User: The target is a VapC family toxin from a type II toxin-antitoxin system of Eggerthellaceae: MIVLDSNAAINIVKNTDEGKALQALILDNEEVIAPDLFVYEVSNIVRNYIQFKNTDIKTAMDFGRNACGLVDGFVNCEDMWDEVTAEAVHNQHSSYDIFYFVLARRNNATLFTLDKKLQEICVKNKVNCVYLDEEF

The starting design is a 72-residue minibinder: NFEERKEFALEIVEKLYIYYKDKDDNFAWQLDRLIERLEEVDDEDDLKFLIRLFRHFVKVFIEFEEIEEENQ

The two are predicted to dock like this:
């Protein structure tokens, strides 16, 4: 089971080197989940492509559609906000990324993130994450 | 030749997997998935990519081992 963050998903759909590496670690029929926050983040990423990167609207919307399509199930953030808040304070980190950490911990899943600070939080707390960062 | 380089890469990754499978489940998990991709590879560029990925896994693993040691 995999918890996929939105930036990792965008790298996969854009077929970057990091995206290819992430996809190589996913087995056929492996379940991919994300907090529903993922959808809000993807929407904002797509908006940035259209508004600030001069990306064709159809192409940018396809990035978002395909990124959401990688996820087999979304988990309601309302079900974990209190645990997320506690962990964000404990780890001195903004709560948005901690939704992914908490979801991975609850499901004994591997967190697919390229964010080095979030990976360090995973390692310190014995939560599985990929050993792949933005320096790849 | 390609097959010789592929078999050599597999040997190295498999030896690390055997050593770490009882010591670090997360690193072993990633090595095991890399072994599966190496077994399937049939193209020189794809083999080079998987070797690059292996080197990166080891680099990141070493960085995280240092963090864990500091927290003990």
């Amino acid at each position: 089971m995999i918890v996929l963050d939105s930036n990792a998903a965008i790298n996969i759909v854009k077929n970057t080197d990091e995206g290819k590496a992430l996809q190589a670690l996913i087995l056929d029929n492996e379940e991919v989940i994300a907090p529903d926050l993922f959808v809000y983040e993807v929407s904002n990423i797509v908006r940035n492509y259209i508004q600030f990167k001069n990306t064709d609207i159809k192409t940018a919307m396809d990035f978002g559609r395909n990124a959401c399509g990688l996820v087999d199930g979304f988990v309601n953030c309302e079900d974990m906000w209190d645990e997320v808040t506690a962990e964000a304070v404990h780890n001195q980190h903004s709560s948005y990324d901690i939704f992914y950490f908490v979801l991975a911990r609850r499901n004994n899943a591997t967190l697919f993130t390229l964010d080095k600070k979030l990976q360090e939080i995973c390692v310190k707390n014995k939560v599985n994450c990929v050993y792949l960062d933005e320096e790849f | 030749n390609f097959e010789e380089r592929k078999e050599f890469a597999l040997e190295i990754v498999e030896k690390l997997y055997i050593y770490y499978k009882d010591k670090d489940d997360n690193f072993a998990w990633q090595l095991d998935r890399l072994i599966e991709r190496l077994e399937e590879v049939d193209d020189e560029d794809d083999l080079k990519f998987l070797i690059r990925l292996f080197r990166h896994f080891v680099k990141v693993f070493i960085e995280f081992e240092e963090i864990e040691e500091e927290n003990q």

How does it sit?

Reply: All structures and binding effects here are computed, not measured. On binder helix 2, Asn26, Gln30, Arg33 and Arg37 hydrogen-bond to the target's backbone. On helix 3, Phe49, Leu53 and His56 gather around target Phe136. Both helices press against target Tyr131.

User: Is the interaction likely to be reinforced by the binder substitutions Phe27 to Leu and Arg37 to Tyr?

Reply: No, likely badly undermined, with no reliable pose. Phe27 normally touches target Tyr131, and Arg37 bonds to the backbone of target Ala24 and Ile26, which tyrosine may struggle to bridge. The start remains the incumbent, the best design so far and the basis for the next round.

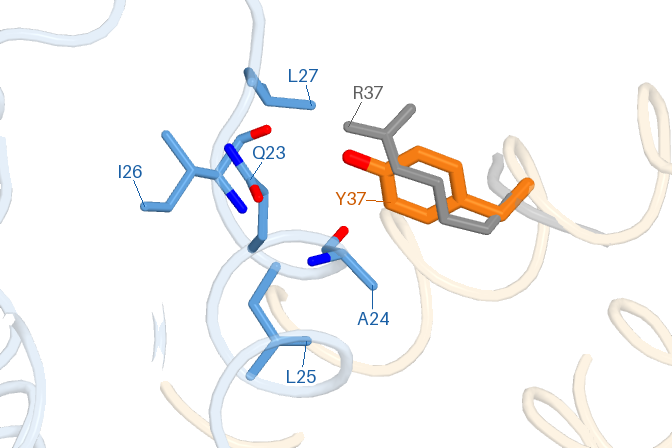
Arg37 to Tyr overlaid on the earlier pose, with the old side chain gray, the new orange, and target residues including Ala24 and Ile26 blue. Each close-up shows one of several predicted models, with close polar atoms joined by dashes; the text follows the consensus of the predictions, so the two can differ.

User: Compared with the incumbent, do Trp29 to Met, Gln30 to Asn, Arg33 to His and Phe64 to Leu improve binding?

Reply: No, predicted binding declines. Asn30 keeps the backbone bonds, but Met29 loses target Leu25 and Phe112, His33 loses the salt bridge to target Glu30, and Leu64 loses target Lys116. The smaller side chains seem to cover less surface.

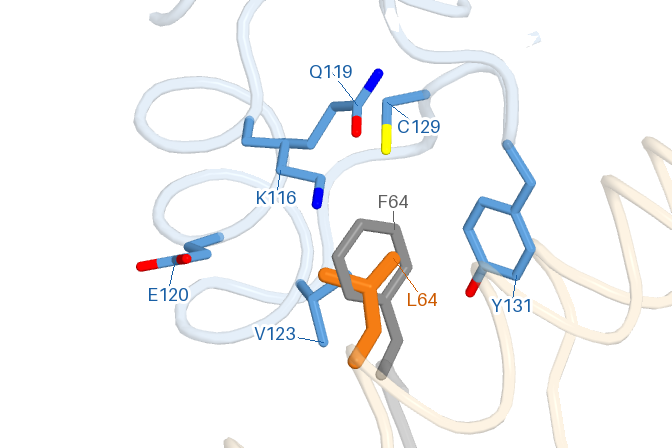
Phe64 to Leu near target Lys116, Val123 and Tyr131.

User: Should I expect Asn26 to Glu and Trp29 to Gln to boost binding?

Reply: No, expect a steep decline, with no trustworthy placement. Asn26 bonds to the backbone of target Cys129, while Trp29 covers target Leu25, Thr110 and Phe112, a largely nonpolar patch that probably suits glutamine poorly.

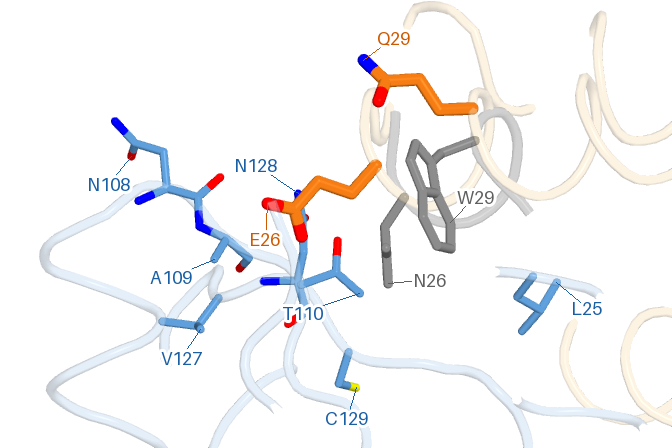
Asn26 to Glu and Trp29 to Gln, overlaid on the earlier pose near target Thr110 and Cys129.

User: Do Gln30 to Asp and Phe64 to Ile leave binding unchanged?

Reply: No, predicted binding drops sharply, and the pose is uncertain. Both original residues touch target Tyr131. Aspartate may bury a charge against the target's backbone, and branched isoleucine may fit differently from a flat ring.

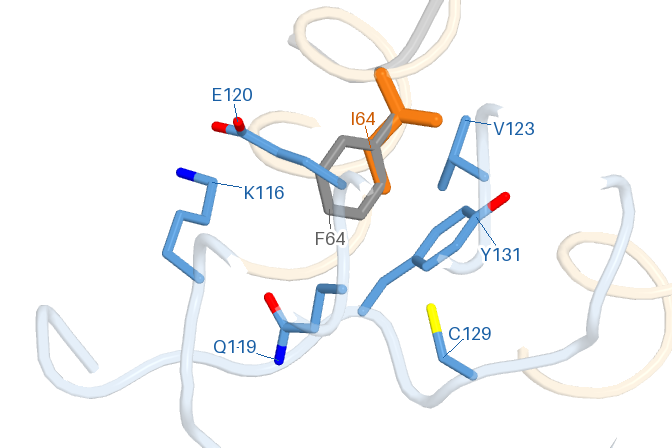
Phe64 to Ile, overlaid on the earlier pose near target Val123 and Tyr131.

User: Are Gln30 to Glu, Phe49 to Ser, Leu53 to Ile and Val60 to Ile likely to reinforce the interaction?

Reply: No, they likely undermine it severely, leaving no dependable pose. Serine probably cannot replace Phe49 against target Ala21 and Phe136, and position 30 again turns acidic, but the effects are inseparable.

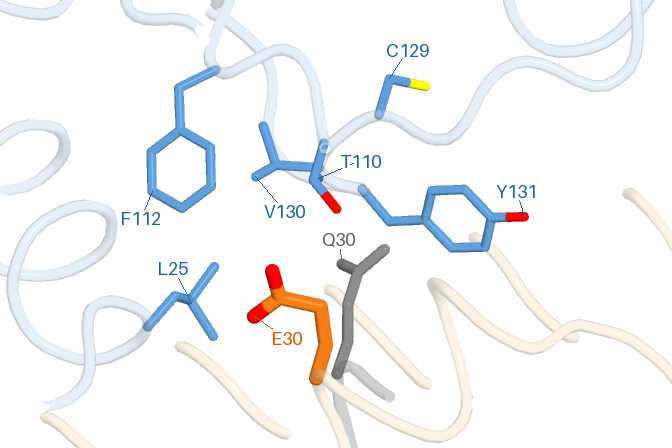
Gln30 to Glu, overlaid on the earlier pose near target Cys129 and Tyr131.

User: Does the version with Arg33 to His and Leu53 to Ala bind better than the incumbent?

Reply: No, predicted binding is far weaker, and its placement unclear. Arg33 lies along target Leu25 and Leu27, and Leu53 meets target Ala21 and Phe136, so shortening both may loosen both helices.

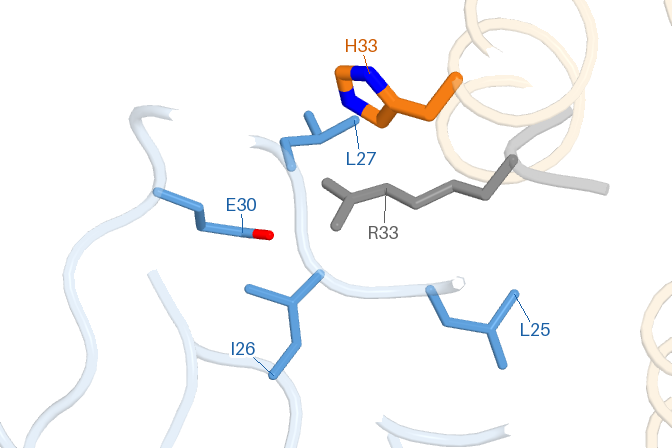
Arg33 to His near target Leu25, Leu27 and Glu30.

User: Should I expect a boost from Phe64 to Leu and Ile67 to Phe?

Reply: Yes, a boost is likely, and both enter the incumbent. Leu64 keeps target Gln119, Glu120, Val123 and Tyr131 but loses Lys116. Phe67 keeps target Glu120 but loses Lys124. These contacts do not explain the gain.

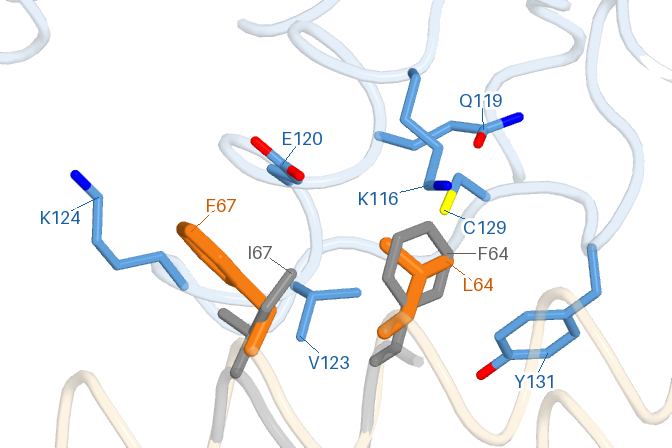
Phe64 to Leu and Ile67 to Phe near target Glu120, Val123 and Lys124.

User: Do Asp24 to Asn, Gln30 to Met, Val60 to Arg and Glu65 to Met leave binding unchanged?

Reply: No, predicted binding goes up, and all four carry forward. Where Val60 touches only target Tyr131, the longer Arg60 adds a salt bridge to target Asp133 and hydrogen bonds to target Gln119 and the Lys116 backbone, despite that lysine's like charge. Met30 gives up backbone bonds but still rests on target Leu25, Val130 and Tyr131. Positions 24 and 65 make little or no contact. Arg60 is a plausible contributor, though not isolated.

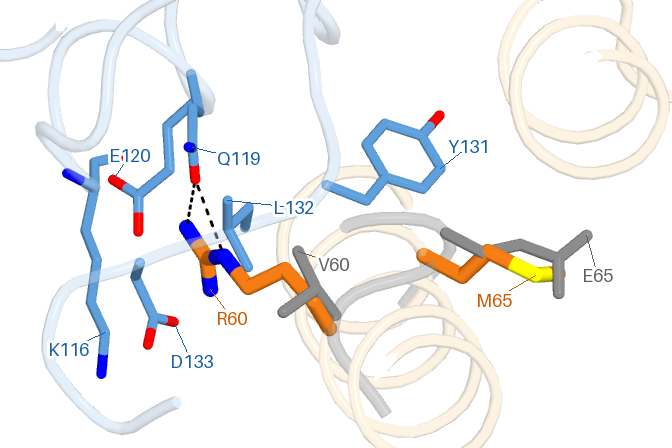
Val60 to Arg and Glu65 to Met, with target Lys116, Gln119 and Asp133.

User: Is the interaction likely to be reinforced by Phe27 to Met, Arg37 to Gln, Phe49 to Tyr and Leu53 to Phe?

Reply: No, likely greatly undermined, without a convincing pose. Larger residues at 49 and 53 may crowd target Ala21 and Phe136, while glutamine may fall short of Arg37's backbone partners.

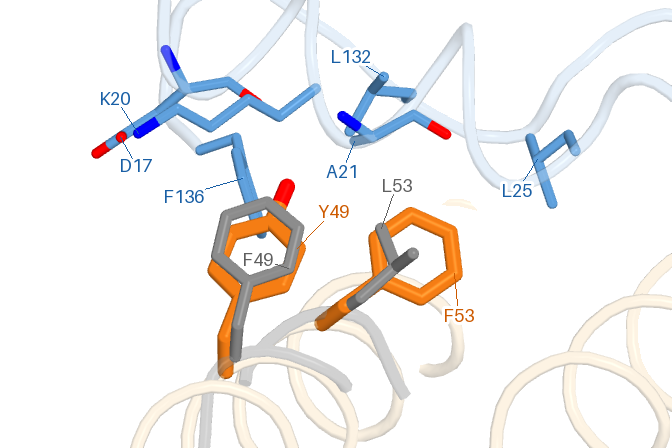
Phe49 to Tyr and Leu53 to Phe, overlaid on the earlier pose near target Ala21 and Phe136.

User: Against the incumbent, do Trp29 to Asn, Arg33 to Phe, Arg37 to Tyr and Leu53 to Trp improve binding?

Reply: No, predicted binding falls steeply, and no clear pose emerges. Both arginines donate hydrogen bonds to the target backbone from Ala24 to Ile26, which these rings probably cannot reproduce.

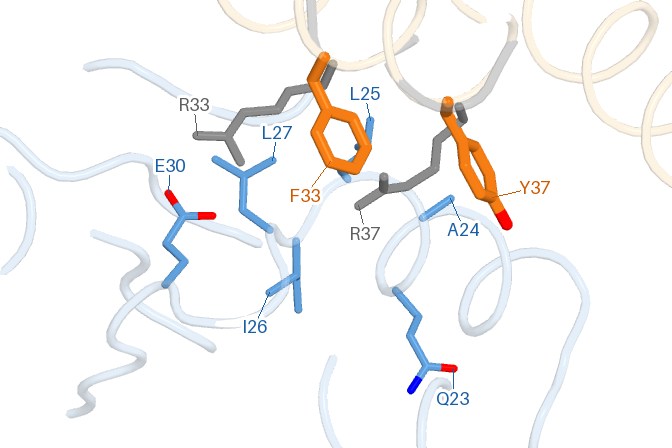
Arg33 to Phe and Arg37 to Tyr, overlaid on the earlier pose near target Ala24 and Glu30.

User: Should I expect Arg33 to Lys and Glu36 to Val to boost binding?

Reply: No, expect about the same, so the incumbent stays. Lys33 still touches target Leu25 and Leu27 but loses the backbone bond and salt bridge, while Val36 newly reaches target Leu27. Either those polar contacts are dispensable or new packing compensates.

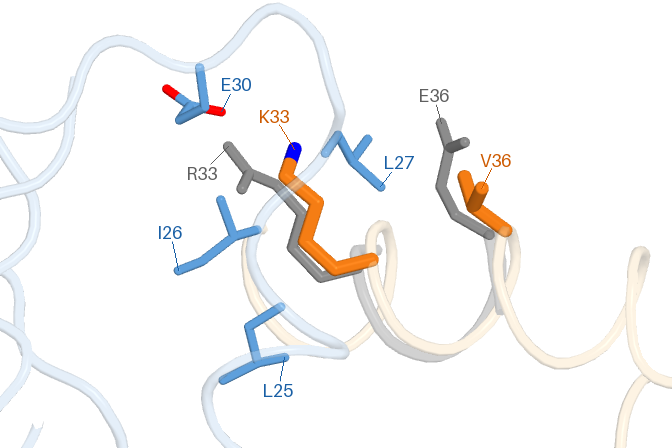
Arg33 to Lys and Glu36 to Val near target Leu27 and Glu30.

User: Do Met30 to Gln and Glu69 to Gly leave binding unchanged?

Reply: No, computed binding goes down. Gln30 regains its backbone bonds but loses target Leu25. Nonpolar packing may matter more here, although glycine, without touching the target, could also destabilize helix 3.

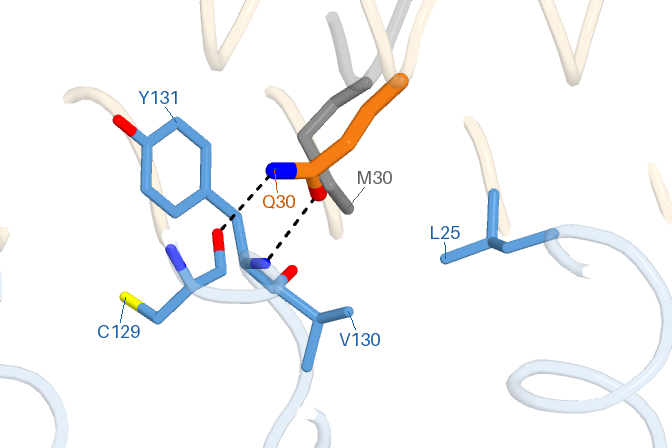
Met30 to Gln near target Leu25, Cys129 and Tyr131.

User: Are Glu14 to Lys and Glu44 to Ile likely to reinforce the interaction?

Reply: No, it is likely left as is, and neither is kept. Neither position steadily touches the target, before or after.

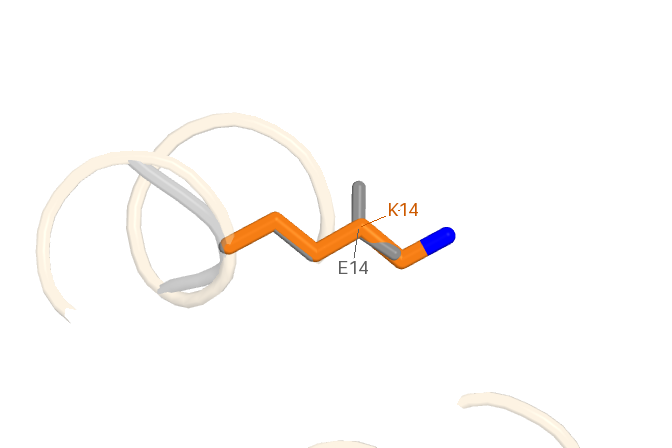
Glu14 to Lys, with no target residue close enough to draw.

User: Does the version with Met30 to Phe and Arg33 to Ala improve on the incumbent?

Reply: No, modelled binding declines greatly, and the binder shifts. Phe30 keeps only target Leu25, and Ala33 only target Leu27. Binder positions 26, 27 and 30 all lose target Tyr131, suggesting that helix 2 is unseated.

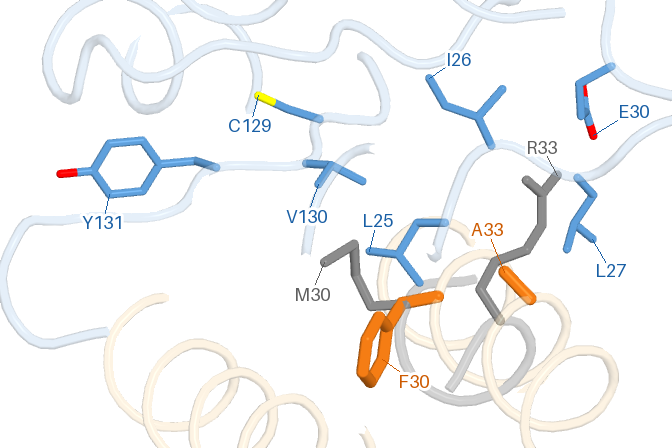
Arg33 to Ala and Met30 to Phe, with target Leu25, Leu27 and Tyr131.

User: Should I expect a boost from Asn26 to Thr, Trp29 to Phe, Phe49 to Tyr and Phe61 to Leu?

Reply: No, expect a large decline. Thr26 trades the backbone bond at target Cys129 for a bond to target Asn128. Yet Phe29 and Leu61 keep their partners, and Tyr49 adds backbone bonds to target Asp17 and Ala21, so the contacts hardly explain such a drop.

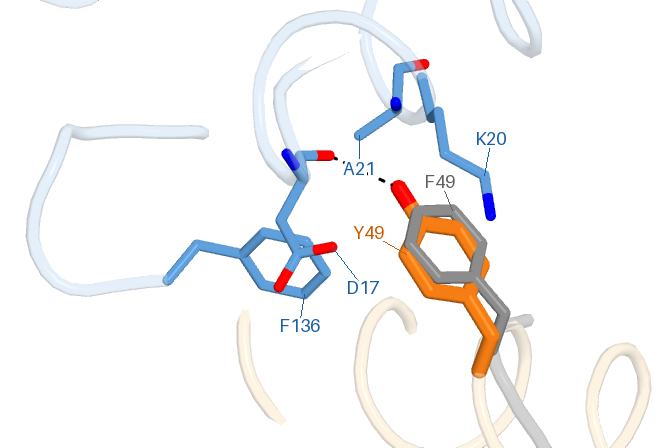
Phe49 to Tyr near target Asp17, Ala21 and Phe136.

User: Do Asn26 to Lys, Met30 to Leu, His56 to Met and Glu63 to Tyr leave binding unchanged?

Reply: No, predicted binding plunges, with the pose in doubt. Methionine probably cannot replace His56's hydrogen bonds to target Asp133, and lysine may miss Asn26's bond to target Cys129.

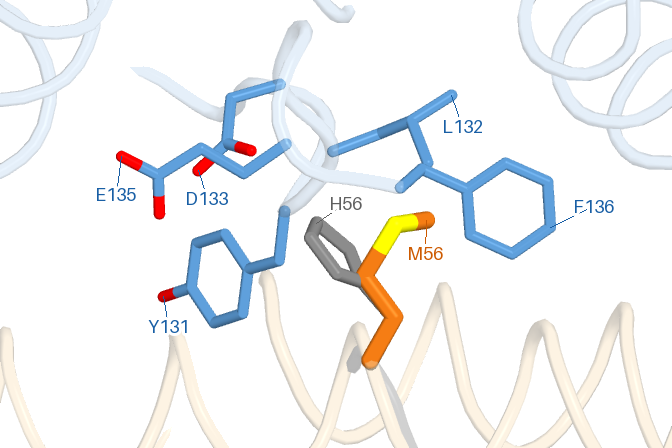
His56 to Met, overlaid on the earlier pose near target Asp133 and Phe136.

User: Is the interaction likely to be reinforced by Phe27 to Asp, Phe57 to Ser, Arg60 to Leu and Glu68 to Ala?

Reply: No, likely heavily undermined. Position 27 loses target Tyr131, 57 loses target Leu25, and 68 loses target Val123, while Leu60 keeps none of arginine's contacts. Lost packing and lost polar bonds probably add up.

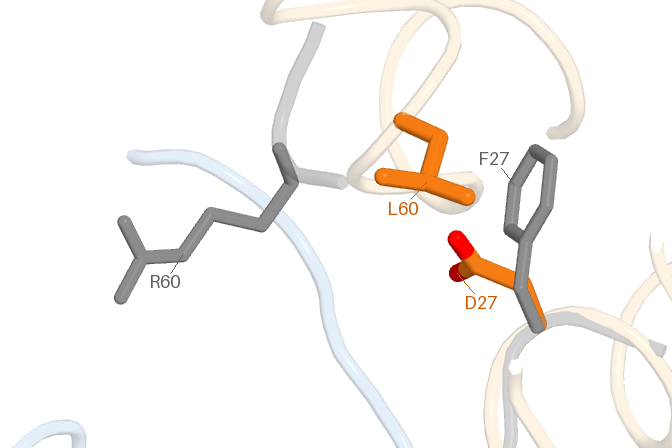
Arg60 to Leu and Phe27 to Asp, with the old binder overlaid on the new pose and no target residue close enough to draw.

User: Compared with the incumbent, do Asn26 to Phe, Arg37 to Ser, Arg60 to Lys and Glu63 to Lys improve binding?

Reply: No, predicted binding is much weaker. Lys60 still pairs with target Asp133 and Lys63 now pairs with target Glu135, but backbone bonds to target Cys129, Ile26 and Lys116 disappear. Matching charges apparently cannot compensate.

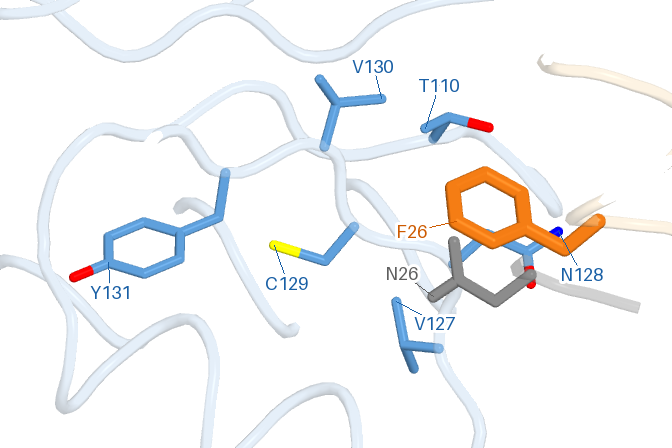
Asn26 to Phe near target Thr110, Asn128 and Cys129.

User: Should I expect Asn24 to Glu, Arg60 to Pro, Phe61 to Glu and Leu64 to Phe to boost binding?

Reply: No, expect a severe decline. Positions 60, 61 and 64, previously against target Tyr131, lose all steady contact. Proline may distort helix 3, and glutamate is probably a poor partner for that ring.

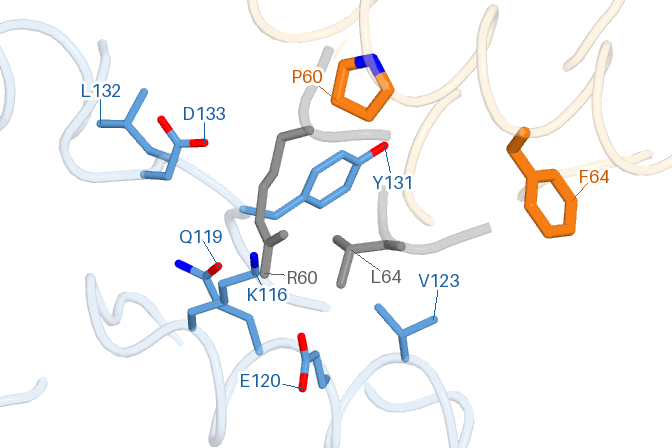
Arg60 to Pro and Leu64 to Phe, with target Gln119, Tyr131 and Asp133.

User: Which design comes out best, and what does this target want?

Reply: The round 8 design, predicted to bind far better than the start: NFEERKEFALEIVEKLYIYYKDKNDNFAWMLDRLIERLEEVDDEDDLKFLIRLFRHFVKRFIELMEFEEENQ

It carries Asp24 to Asn, Gln30 to Met, Val60 to Arg, Phe64 to Leu, Glu65 to Met and Ile67 to Phe, and its interface is modelled with confidence.

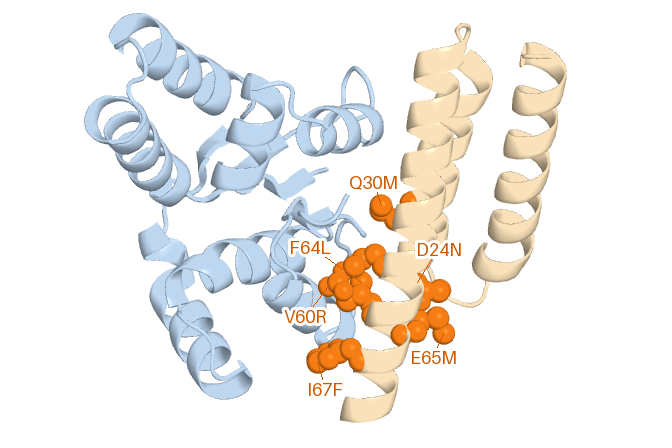
The final complex, with the target pale blue, the binder pale orange and the changed side chains as orange spheres.

The predictions favor nonpolar side chains around target Tyr131, supplied by binder Phe27, Met30, Phe61 and Leu64. They also favor Trp29 over target Phe112, Phe57 on target Leu25, and Phe49 and Leu53 against target Ala21 and Phe136. Hydrogen bonds to the target's backbone come from Asn26, Arg37, His56 and Arg60, the last two also engaging the side chain of target Asp133. Position 33 seems to suit a long, positive side chain.

They disfavor acids at 30, proline within helix 3, reshaping the residues at 49 and 53, and trading interface aromatics for polar residues. Because every round combines substitutions, each single-position preference remains an inference.